Q: I have two sequences, a target and a nanobody meant to bind it. What is the target, and where does the nanobody sit? Residues are numbered straight along each chain, not by an antibody scheme.
Target: MITTAIDSNILIDILFNDQEFAADSAAALTSSSMQGAVVICSVVIAEVAGYFPQAEAAQKFFSGIDAGITALDTKGAISAGQIWRHRSQKDRTRILPDYIVAAHAVEFADRLLTRDAGFTRMNVPGLVVVSPESLLA
Starting nanobody: QVQLVQSGGGLVQAGGSLRLSCAASVRTVSPYLMGWYRQAPGKQRELVADITIADYTNYADSGKGRFTISRDNAKNTVYLQMNRLKPEDTAVYYCHALYWNRGLEEAWGQGTQVTVSS

Folding the sequences together gives this model.
């Protein structure tokens, strides 16, 4: 049983029915839910929910995924902030919410599913990153 | 299992309009994507239009500018308004839905004939 945290871009691909990525993102989410639990950070929920015209539609979308929704605790949030503060020069455009997503995945999951390969370069201790391609291979 | 019940369709003169409806019978799970495909005799089934639960739409080139998809999330119902119909729009139209139920699943409607006479 493998617990997988889901990044926003996977859900956004599905929500927009992205012609290039939606099929692989949906298959990766399906595979993750068959391999174990799926968890979604509250920051990801907030970002994705912003695309819905009504909160009720967003609630139906997330209830259909049957994911554990967990908030990062105080210790994890402080750790995310410290890692973000000390990020390398090449990561200067990387925003704090990404570090919260990464820290949440480390605490509550075995891996983070994302199309953003930049998560690998963030140097978050214990973070295991998978893409739809690598997960489905 | 989601069941899709289609209504609308029929025979119409070229230049006319039709409105297709498709209702999903669900109580706890709403399809995140609903839409229509069509299949003319001797041709492959092709996408016509779809719409997400967040109202993002995608249209095939063949109907772009003439067809409008909309959805009522409270009723889990999708509508296809087809204007300025052409004989080449003649096909069986199938409602399609994608939904999440411990995995990605799909459902298809029974099909409805649309016939556009010249």
């Amino acid at each position: 049983m493998i617990t997988t945290a889901i990044d926003s871009n996977i859900l956004i691909d599905i929500l927009f029915n992205d012609q290039e990525f939606a099929a692989d993102s949906a298959a990766a989410l399906t595979s993750s839910s068959m391999q174990g639990a799926v968890v979604i950070c509250s920051v990801v929920i907030a970002e994705v929910a912003g695309y819905f015209p009504q909160a009720e539609a967003a609630q139906k979308f997330f209830s259909g995924i049957d994911a554990g929704i967990t908030a990062l605790d105080t210790k994890g949030a402080i750790s995310a902030g410290q890692i973000w503060r000390h990020r390398s020069q090449k990561d200067r455009t990387r925003i704090l919410p990404d570090y919260i997503v990464a820290a949440h995945a480390v605490e509550f999951a075995d891996r983070l599913l994302t199309r953003d390969a930049g998560f690998t370069r963030m140097n978050v201790p214990g973070l295991v990153v998978v893409s739809p391609e690598s997960l489905l291979a | 299992q989601v069941q899709l019940v289609q209504s609308g369709g029929g025979l119409v003169q070229a230049g006319g309009s039709l409105r297709l409806s498709c209702a999903a019978s669900v109580r706890t799970v709403s399809p995140y994507l609903m839409g229509w495909y069509r299949q003319a005799p001797g041709k492959q089934r092709e996408l016509v239009a779809d719409i997400t639960i967040a109202d993002y739409t995608n249209y095939a080139d063949s109907g772009k500018g003439r067809f409008t998809i909309s959805r009522d999330n409270a009723k889990n119902t999708v509508y296809l308004q087809m204007n300025r119909l052409k004989p080449e729009d003649t096909a069986v139209y199938y409602c399609h839905a994608l939904y999440w139920n411990r995995g990605l699943e799909e459902a298809w409607g029974q099909g409805t004939q649309v016939t556009v006479s010249s």

A: The target is a PIN domain-containing protein from Actinomycetota, possibly one domain of a longer chain. PIN domains are a widespread family, many of them RNA-cutting enzymes. In the modelled complex, the nanobody covers a largely helical patch. Its CDR1 lies near the target's I14, N17, K60 and F61, its CDR2 near L15, F16, Y51 and F52, and its CDR3 near L29, T30, G64 and I65. So the site is mostly greasy, with polar points at N17, T30 and K60. Both the structures and the shifts in binding are computed, the latter from a structure prediction model's own score for each interface; nothing here is measured.

Q: Then the starting nanobody is the first baseline, and a variant replaces it only if predicted to bind better. Gain, loss or no change from L33->T, N58->S and W100->L together?

A: Loss, by the prediction. In the baseline, L33 in CDR1 rests against the target's N17, N58 in CDR2 hydrogen-bonds to Q19, and W100 in CDR3 covers L29, T30, G64 and I65 while hydrogen-bonding to the backbone of I65. The model finds no reliable placement for the variant. Leucine is smaller than tryptophan and cannot make that side-chain hydrogen bond, which may contribute, but three swaps came at once and none can be singled out. The baseline stays.

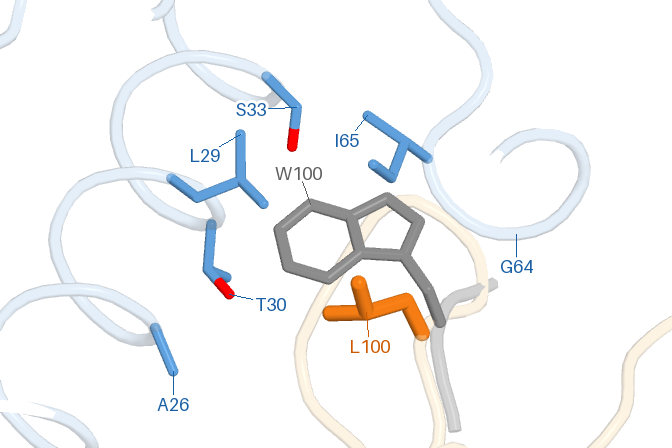
Close-up of W100->L, with the old side chain in gray, the new one in orange and the target's A26, L29, T30, S33, G64 and I65 in blue. Throughout, dashed lines are the polar contacts of just the one model drawn; some don't hold up in repeat predictions, and the text doesn't count them.

Q: Does the T28->R, L33->V, A54->P variant show enhanced affinity over the baseline?

A: No, the predicted affinity is comparable. In CDR1, R28 gains hydrogen bonds to the target's S63, where T28 made only slight contact, and V33 still touches N17. In CDR2, A54 sat against L15 and F52, while P54 meets F16 instead. The whole pose shifts, and D50 loses its hydrogen bond to N17, as T52 does its bond to the backbone of L15. New polar contacts probably offset lost ones. The baseline stays.

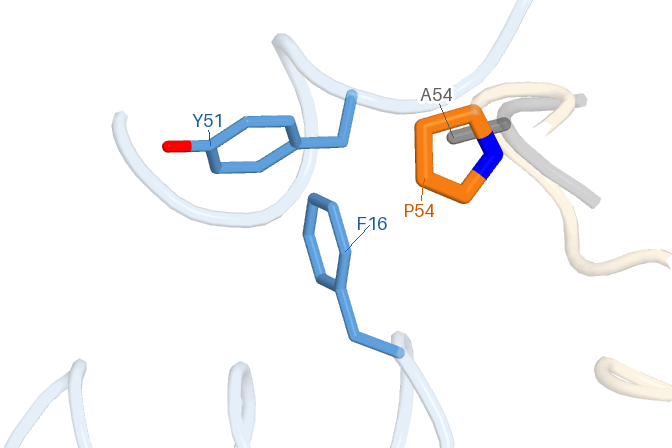
Close-up of A54->P with the target's F16 and Y51, the old binder laid onto the new pose.

Q: Could you give me your verdict on Y32->D in CDR1: a help, a hindrance, or neither for binding the target?

A: A hindrance, as modelled. Y32 lies against the target's I14 and F61, and with aspartate there the model no longer settles on a dependable pose. The likely reason is that a small, negatively charged side chain is a poor partner for two hydrophobic residues. The baseline stays.

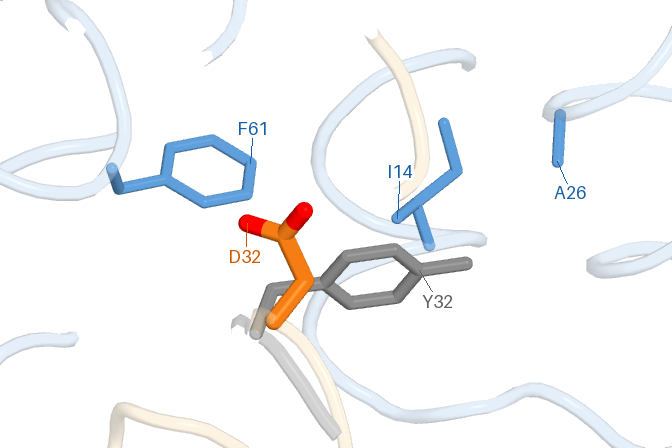
Close-up of Y32->D near the target's I14, A26 and F61, the variant laid onto the earlier design's pose.

Q: Evaluate the effect of I53->L on the affinity of the binder for the target.

A: Predicted affinity decreases. I53 in CDR2 packs against the target's F52, and the leucine variant has no trustworthy pose. The two side chains are equally greasy and the same size, differing only in where they branch, so shape may matter here, though the contacts don't settle it. The baseline stays.

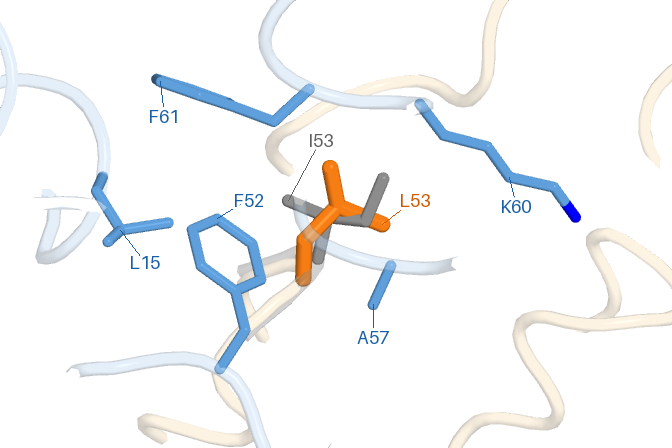
Close-up of I53->L with the target's L15, F52, A57, K60 and F61.

Q: Is T52->V with N58->L, both in CDR2, an upgrade?

A: No, a predicted downgrade. T52 hydrogen-bonds to the backbone of the target's L15 and also touches L15 and F16, while N58 hydrogen-bonds to Q19. The variant cannot be placed with confidence. Valine and leucine side chains cannot form hydrogen bonds, so both anchors would be lost, a plausible cause, but the pair doesn't show which loss matters more. The baseline stays.

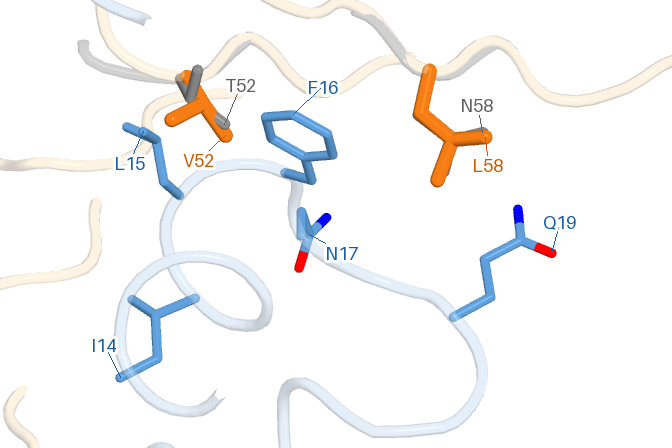
Close-up of T52->V and N58->L with the target's I14, L15, F16, N17 and Q19, the variant laid onto the earlier design's pose.

Q: Gain, loss or no change from R102->V in CDR3?

A: Gain, by the prediction. It isn't obvious from the contacts: R102 only grazes the target's S33, and V102 only grazes S33 and M34. One inference is that a small hydrophobic side chain suits the edge of this greasy patch better than a long charged one. V102 is carried forward in the new baseline.

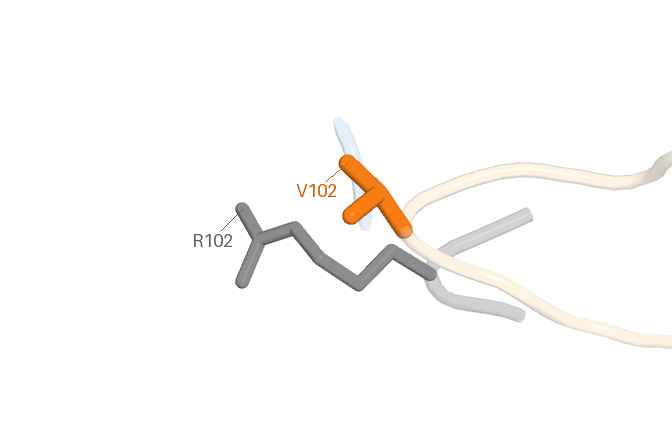
Close-up of R102->V, where no target residue is close enough to be drawn.

Q: Does the A54->V variant show enhanced affinity over that baseline?

A: Yes, enhanced, as predicted. A54 in CDR2 touches the target's L15 and F52; V54 reaches those two plus F16 and Y51. The larger hydrophobic side chain probably fills the pocket between them better. Elsewhere, W100 picks up A26 and F61, while D50 loses its hydrogen bond to N17 and the backbone of N73 loses one to K60, so the gain comes despite fewer polar links. V54 joins V102 in the baseline.

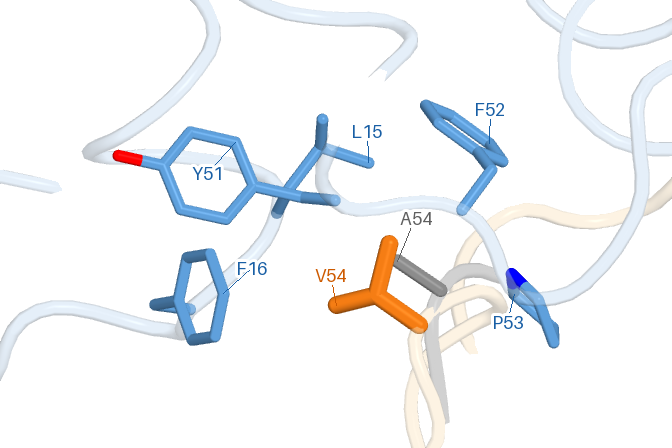
Close-up of A54->V with the target's L15, F16, Y51, F52 and P53.

Q: Could you give me your verdict on W100->Q: a help, a hindrance, or neither?

A: A hindrance, and a large one by the prediction. In this baseline, W100 in CDR3 spreads over the target's A26, L29, T30, F61, G64 and I65. With glutamine, the model finds no convincing pose. A smaller, polar side chain probably can't replace so broad an aromatic contact in this arrangement. The baseline keeps W100.

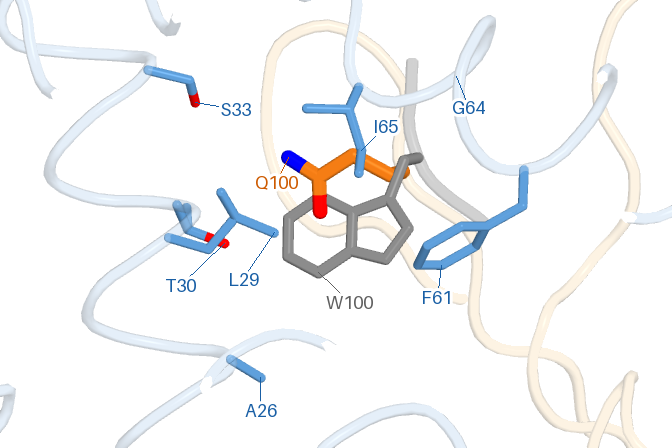
Close-up of W100->Q with the target's A26, L29, T30, S33, F61, G64 and I65.

Q: Evaluate the effect of P31->L, in CDR1, on the affinity of the binder for the target.

A: Predicted affinity decreases sharply. P31 has no lasting contact with the target, and the leucine variant doesn't dock reliably, so the contacts don't explain the drop. Exchanging a rigid proline may disturb the loop, but that is only a guess. The baseline keeps P31.

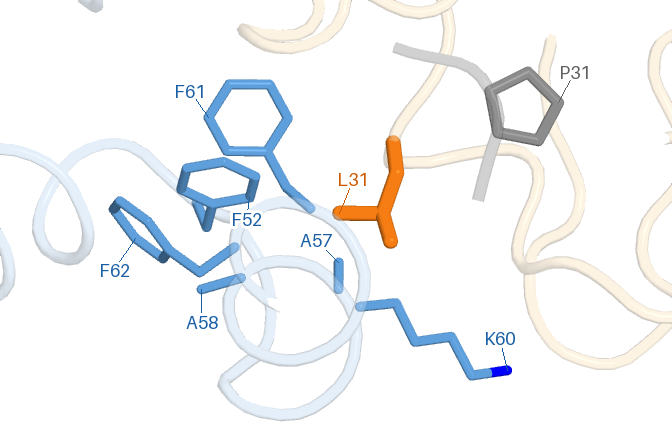
Close-up of P31->L with the target's F52, A57, A58, K60, F61 and F62, the variant laid onto the earlier design's pose.

Q: Is P31->L combined with N101->I and L104->R, both in CDR3, an upgrade?

A: Yes, a predicted upgrade. The pose shifts, and L31 now lies against the target's K60 and F61. I101 packs on F61 and I65, where N101 barely met G64. R104 has no steady contact, while L104 had only a faint one with T30. Y32 gives up I14 and F61, and L33 now touches N17. Two new hydrophobic contacts on F61 likely help. P31->L did badly alone, so its value seems to depend on its companions, though their shares can't be separated. All three swaps enter the baseline.

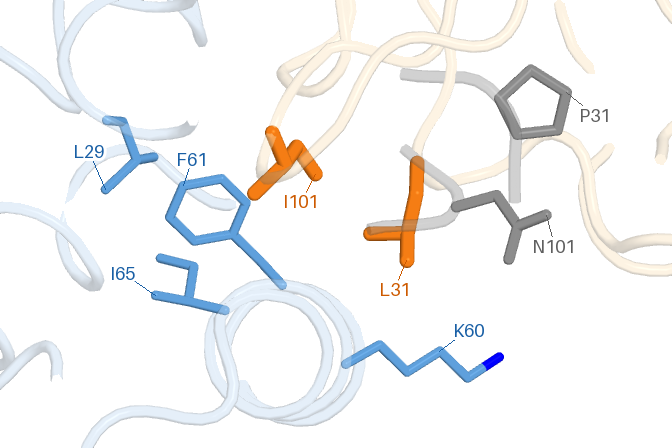
Close-up of N101->I and P31->L with the target's L29, K60, F61 and I65, the old binder laid onto the new pose.

Q: Gain, loss or no change from L31->E, L33->E and I101->T together?

A: Loss, and a large one by the prediction. E31 forms a salt bridge with the target's K60 but no longer touches F61, and E33 gains a hydrogen bond to N17. T101, however, meets only G64, where I101 packed on F61 and I65. W100 also leaves A22 and A23, and V102 leaves L29. The new polar links apparently don't make up for the lost greasy contact, though no single swap can be blamed. The baseline stays.

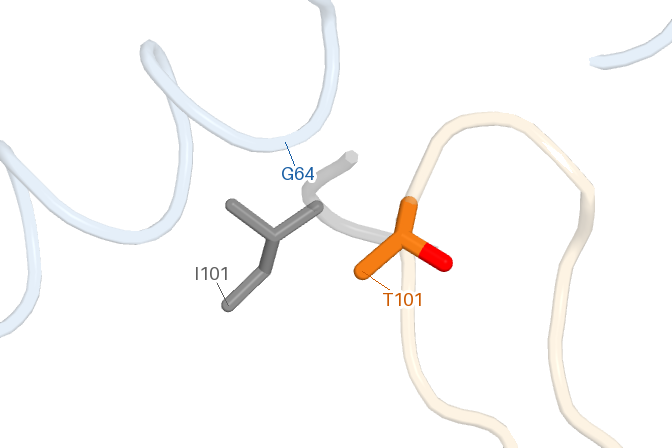
Close-up of I101->T with the target's G64, the old binder laid onto the new pose.

Q: Does the I101->H variant show enhanced affinity over the baseline?

A: No, it is predicted to be much diminished. H101 touches the target's G64 in place of F61 and I65, and W100 moves off A22, A23 and A26 onto I14. D50 regains a hydrogen bond to N17, without rescuing the design. Here position 101 is tested alone, and histidine, more polar than isoleucine, is probably a poor match for F61 and I65. The baseline keeps I101.

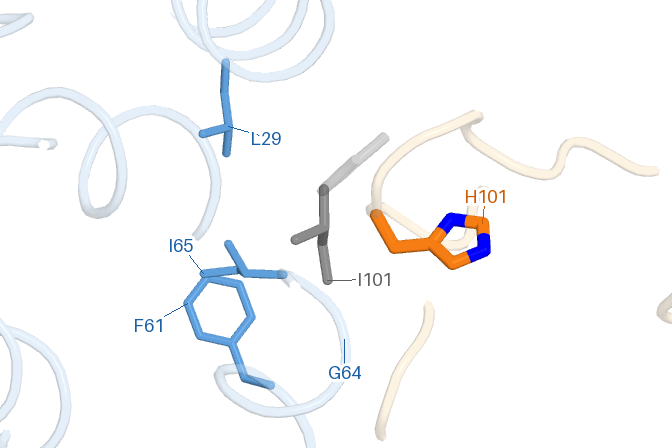
Close-up of I101->H with the target's L29, F61, G64 and I65.

Q: Could you give me your verdict on W100->Q, made on the present baseline: a help, a hindrance, or neither?

A: Neither, really, as modelled. Since the pose shifted, W100 touches only the target's A22, A23 and A26. Q100 keeps A26 and adds a hydrogen bond to N17. That polar link probably compensates for the smaller greasy contact, an exchange that wasn't seen in the earlier pose, where tryptophan covered far more. With no gain, the baseline keeps W100.

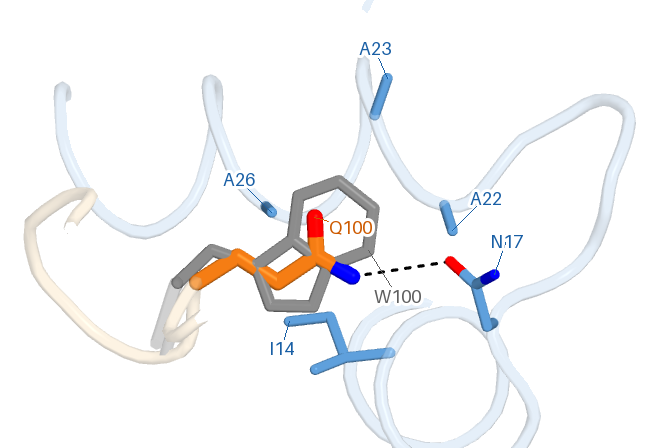
Close-up of W100->Q with the target's I14, N17, A22, A23 and A26.

Q: Evaluate the effect of L33->N together with W100->Q on the affinity of the binder for the target.

A: Predicted affinity increases. N33 still packs on the target's N17, as L33 did, and Q100 again hydrogen-bonds to N17 and touches A26. I53 moves from F52 to F61. A polar side chain beside the polar N17 may suit it better than leucine. W100->Q alone was neutral, so L33->N seems to matter, at least alongside Q100, but it wasn't tested by itself. Both swaps enter the baseline.

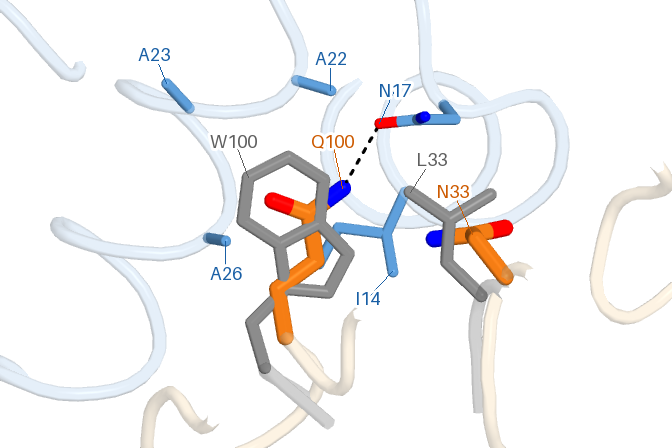
Close-up of W100->Q and L33->N with the target's I14, N17, A22, A23 and A26.

Q: Is L98->S, at the start of CDR3, an upgrade?

A: No, a severe downgrade by the prediction. L98 only brushes the target's N17, and S98 has no steady contact at all. So slight a loss hardly accounts for so large a drop. Perhaps the greasy leucine helps hold CDR3 in shape, a role that small, polar serine would fill poorly. The baseline keeps L98.

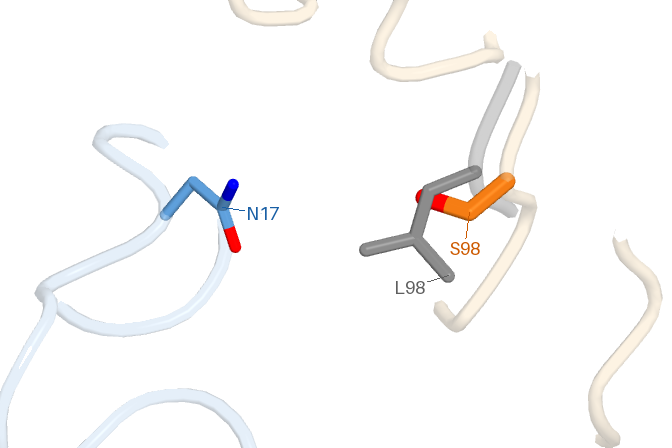
Close-up of L98->S with the target's N17.

Q: Gain, loss or no change from V54->L with L98->F?

A: Loss, again a large one in the prediction. L54 touches the same target residues as V54, namely L15, F16, Y51 and F52, and F98 still only skims N17. The damage shows nearby: T52 loses its hydrogen bond to the backbone of L15 and its contact with F16, and I53 leaves F61. Both new side chains are bigger, so crowding is possible, but the pair can't be split. The baseline stays.

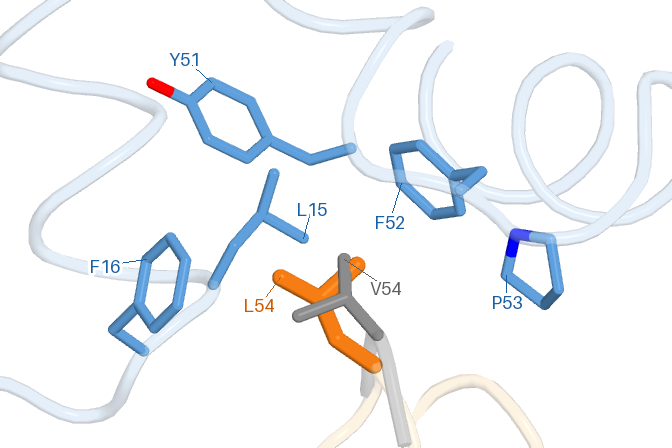
Close-up of V54->L with the target's L15, F16, Y51, F52 and P53.

Q: Does the V54->D variant show enhanced affinity over the baseline?

A: No, greatly diminished, by the prediction. V54 sits among the target's L15, F16, Y51 and F52, and the aspartate variant yields no pose the model trusts. A negative charge is probably costly in such greasy, aromatic surroundings. The baseline keeps V54.

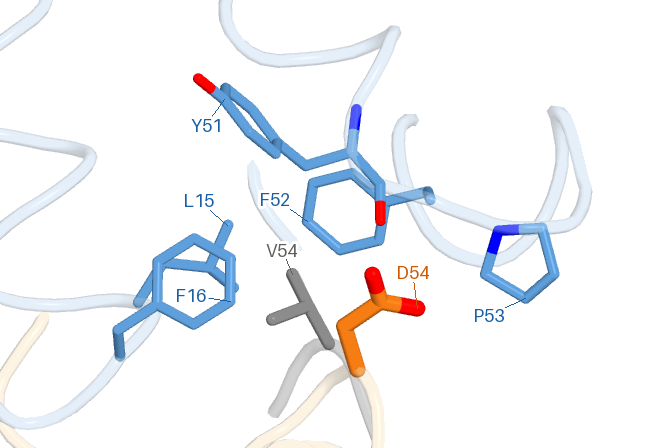
Close-up of V54->D with the target's L15, F16, Y51, F52 and P53.

Q: Could you give me your verdict on G103->A in CDR3: a help, a hindrance, or neither?

A: A hindrance, as predicted. The backbone of residue 103 hydrogen-bonds to the target's T30 both before and after, so the contacts don't explain the loss. Alanine's extra methyl group may be slightly too much for a tight spot. The baseline keeps G103.

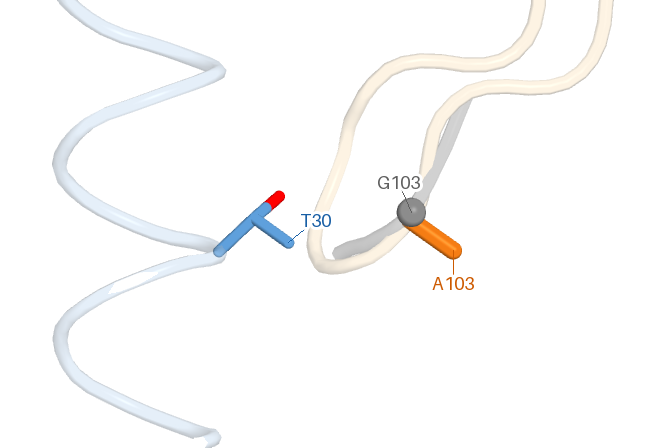
Close-up of G103->A with the target's T30.

Q: Which design comes out on top, and how does it differ from the start?

A: The best is the variant that brought in L33->N and W100->Q. Relative to the start it carries P31->L, L33->N, A54->V, W100->Q, N101->I, R102->V and L104->R, and it is predicted to bind far better.
Best design: QVQLVQSGGGLVQAGGSLRLSCAASVRTVSLYNMGWYRQAPGKQRELVADITIVDYTNYADSGKGRFTISRDNAKNTVYLQMNRLKPEDTAVYYCHALYQIVGREEAWGQGTQVTVSS

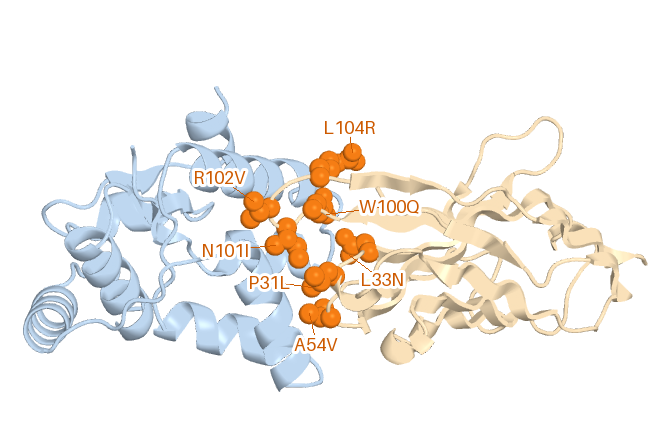
The whole final complex, with the target in pale blue, the binder in pale orange and the side chains that differ from the start as orange spheres.

Q: So what does this target want from a binder?

A: The predictions favor greasy side chains of the right size over the target's hydrophobic patch. At binder position 54, valine beats alanine, aspartate fails badly, and leucine failed in a pair. At 101, isoleucine suits F61 and I65; histidine fails alone, and threonine failed within a trio. Valine at 102 beats arginine. Leucine at 31 pays off only in company, having failed alone in the earlier pose.

Polar side chains earn their place near N17, where N33 and Q100 work together. Position 100 depends on the pose: tryptophan was needed when it covered a wide surface, and glutamine served once it didn't. T52 is worth keeping for its bond to the backbone of L15, though its only replacement came with another swap.

Some positions matter beyond their visible contacts. Keep G103, whose backbone meets T30, and L98, since both variants that changed it lost heavily. Keep I53 too, as leucine did worse there, if only in the first pose. Above all, avoid placing acidic side chains against the greasy patch: aspartate failed at 32 and 54, and glutamates at 31 and 33 came with a large loss despite a salt bridge to K60.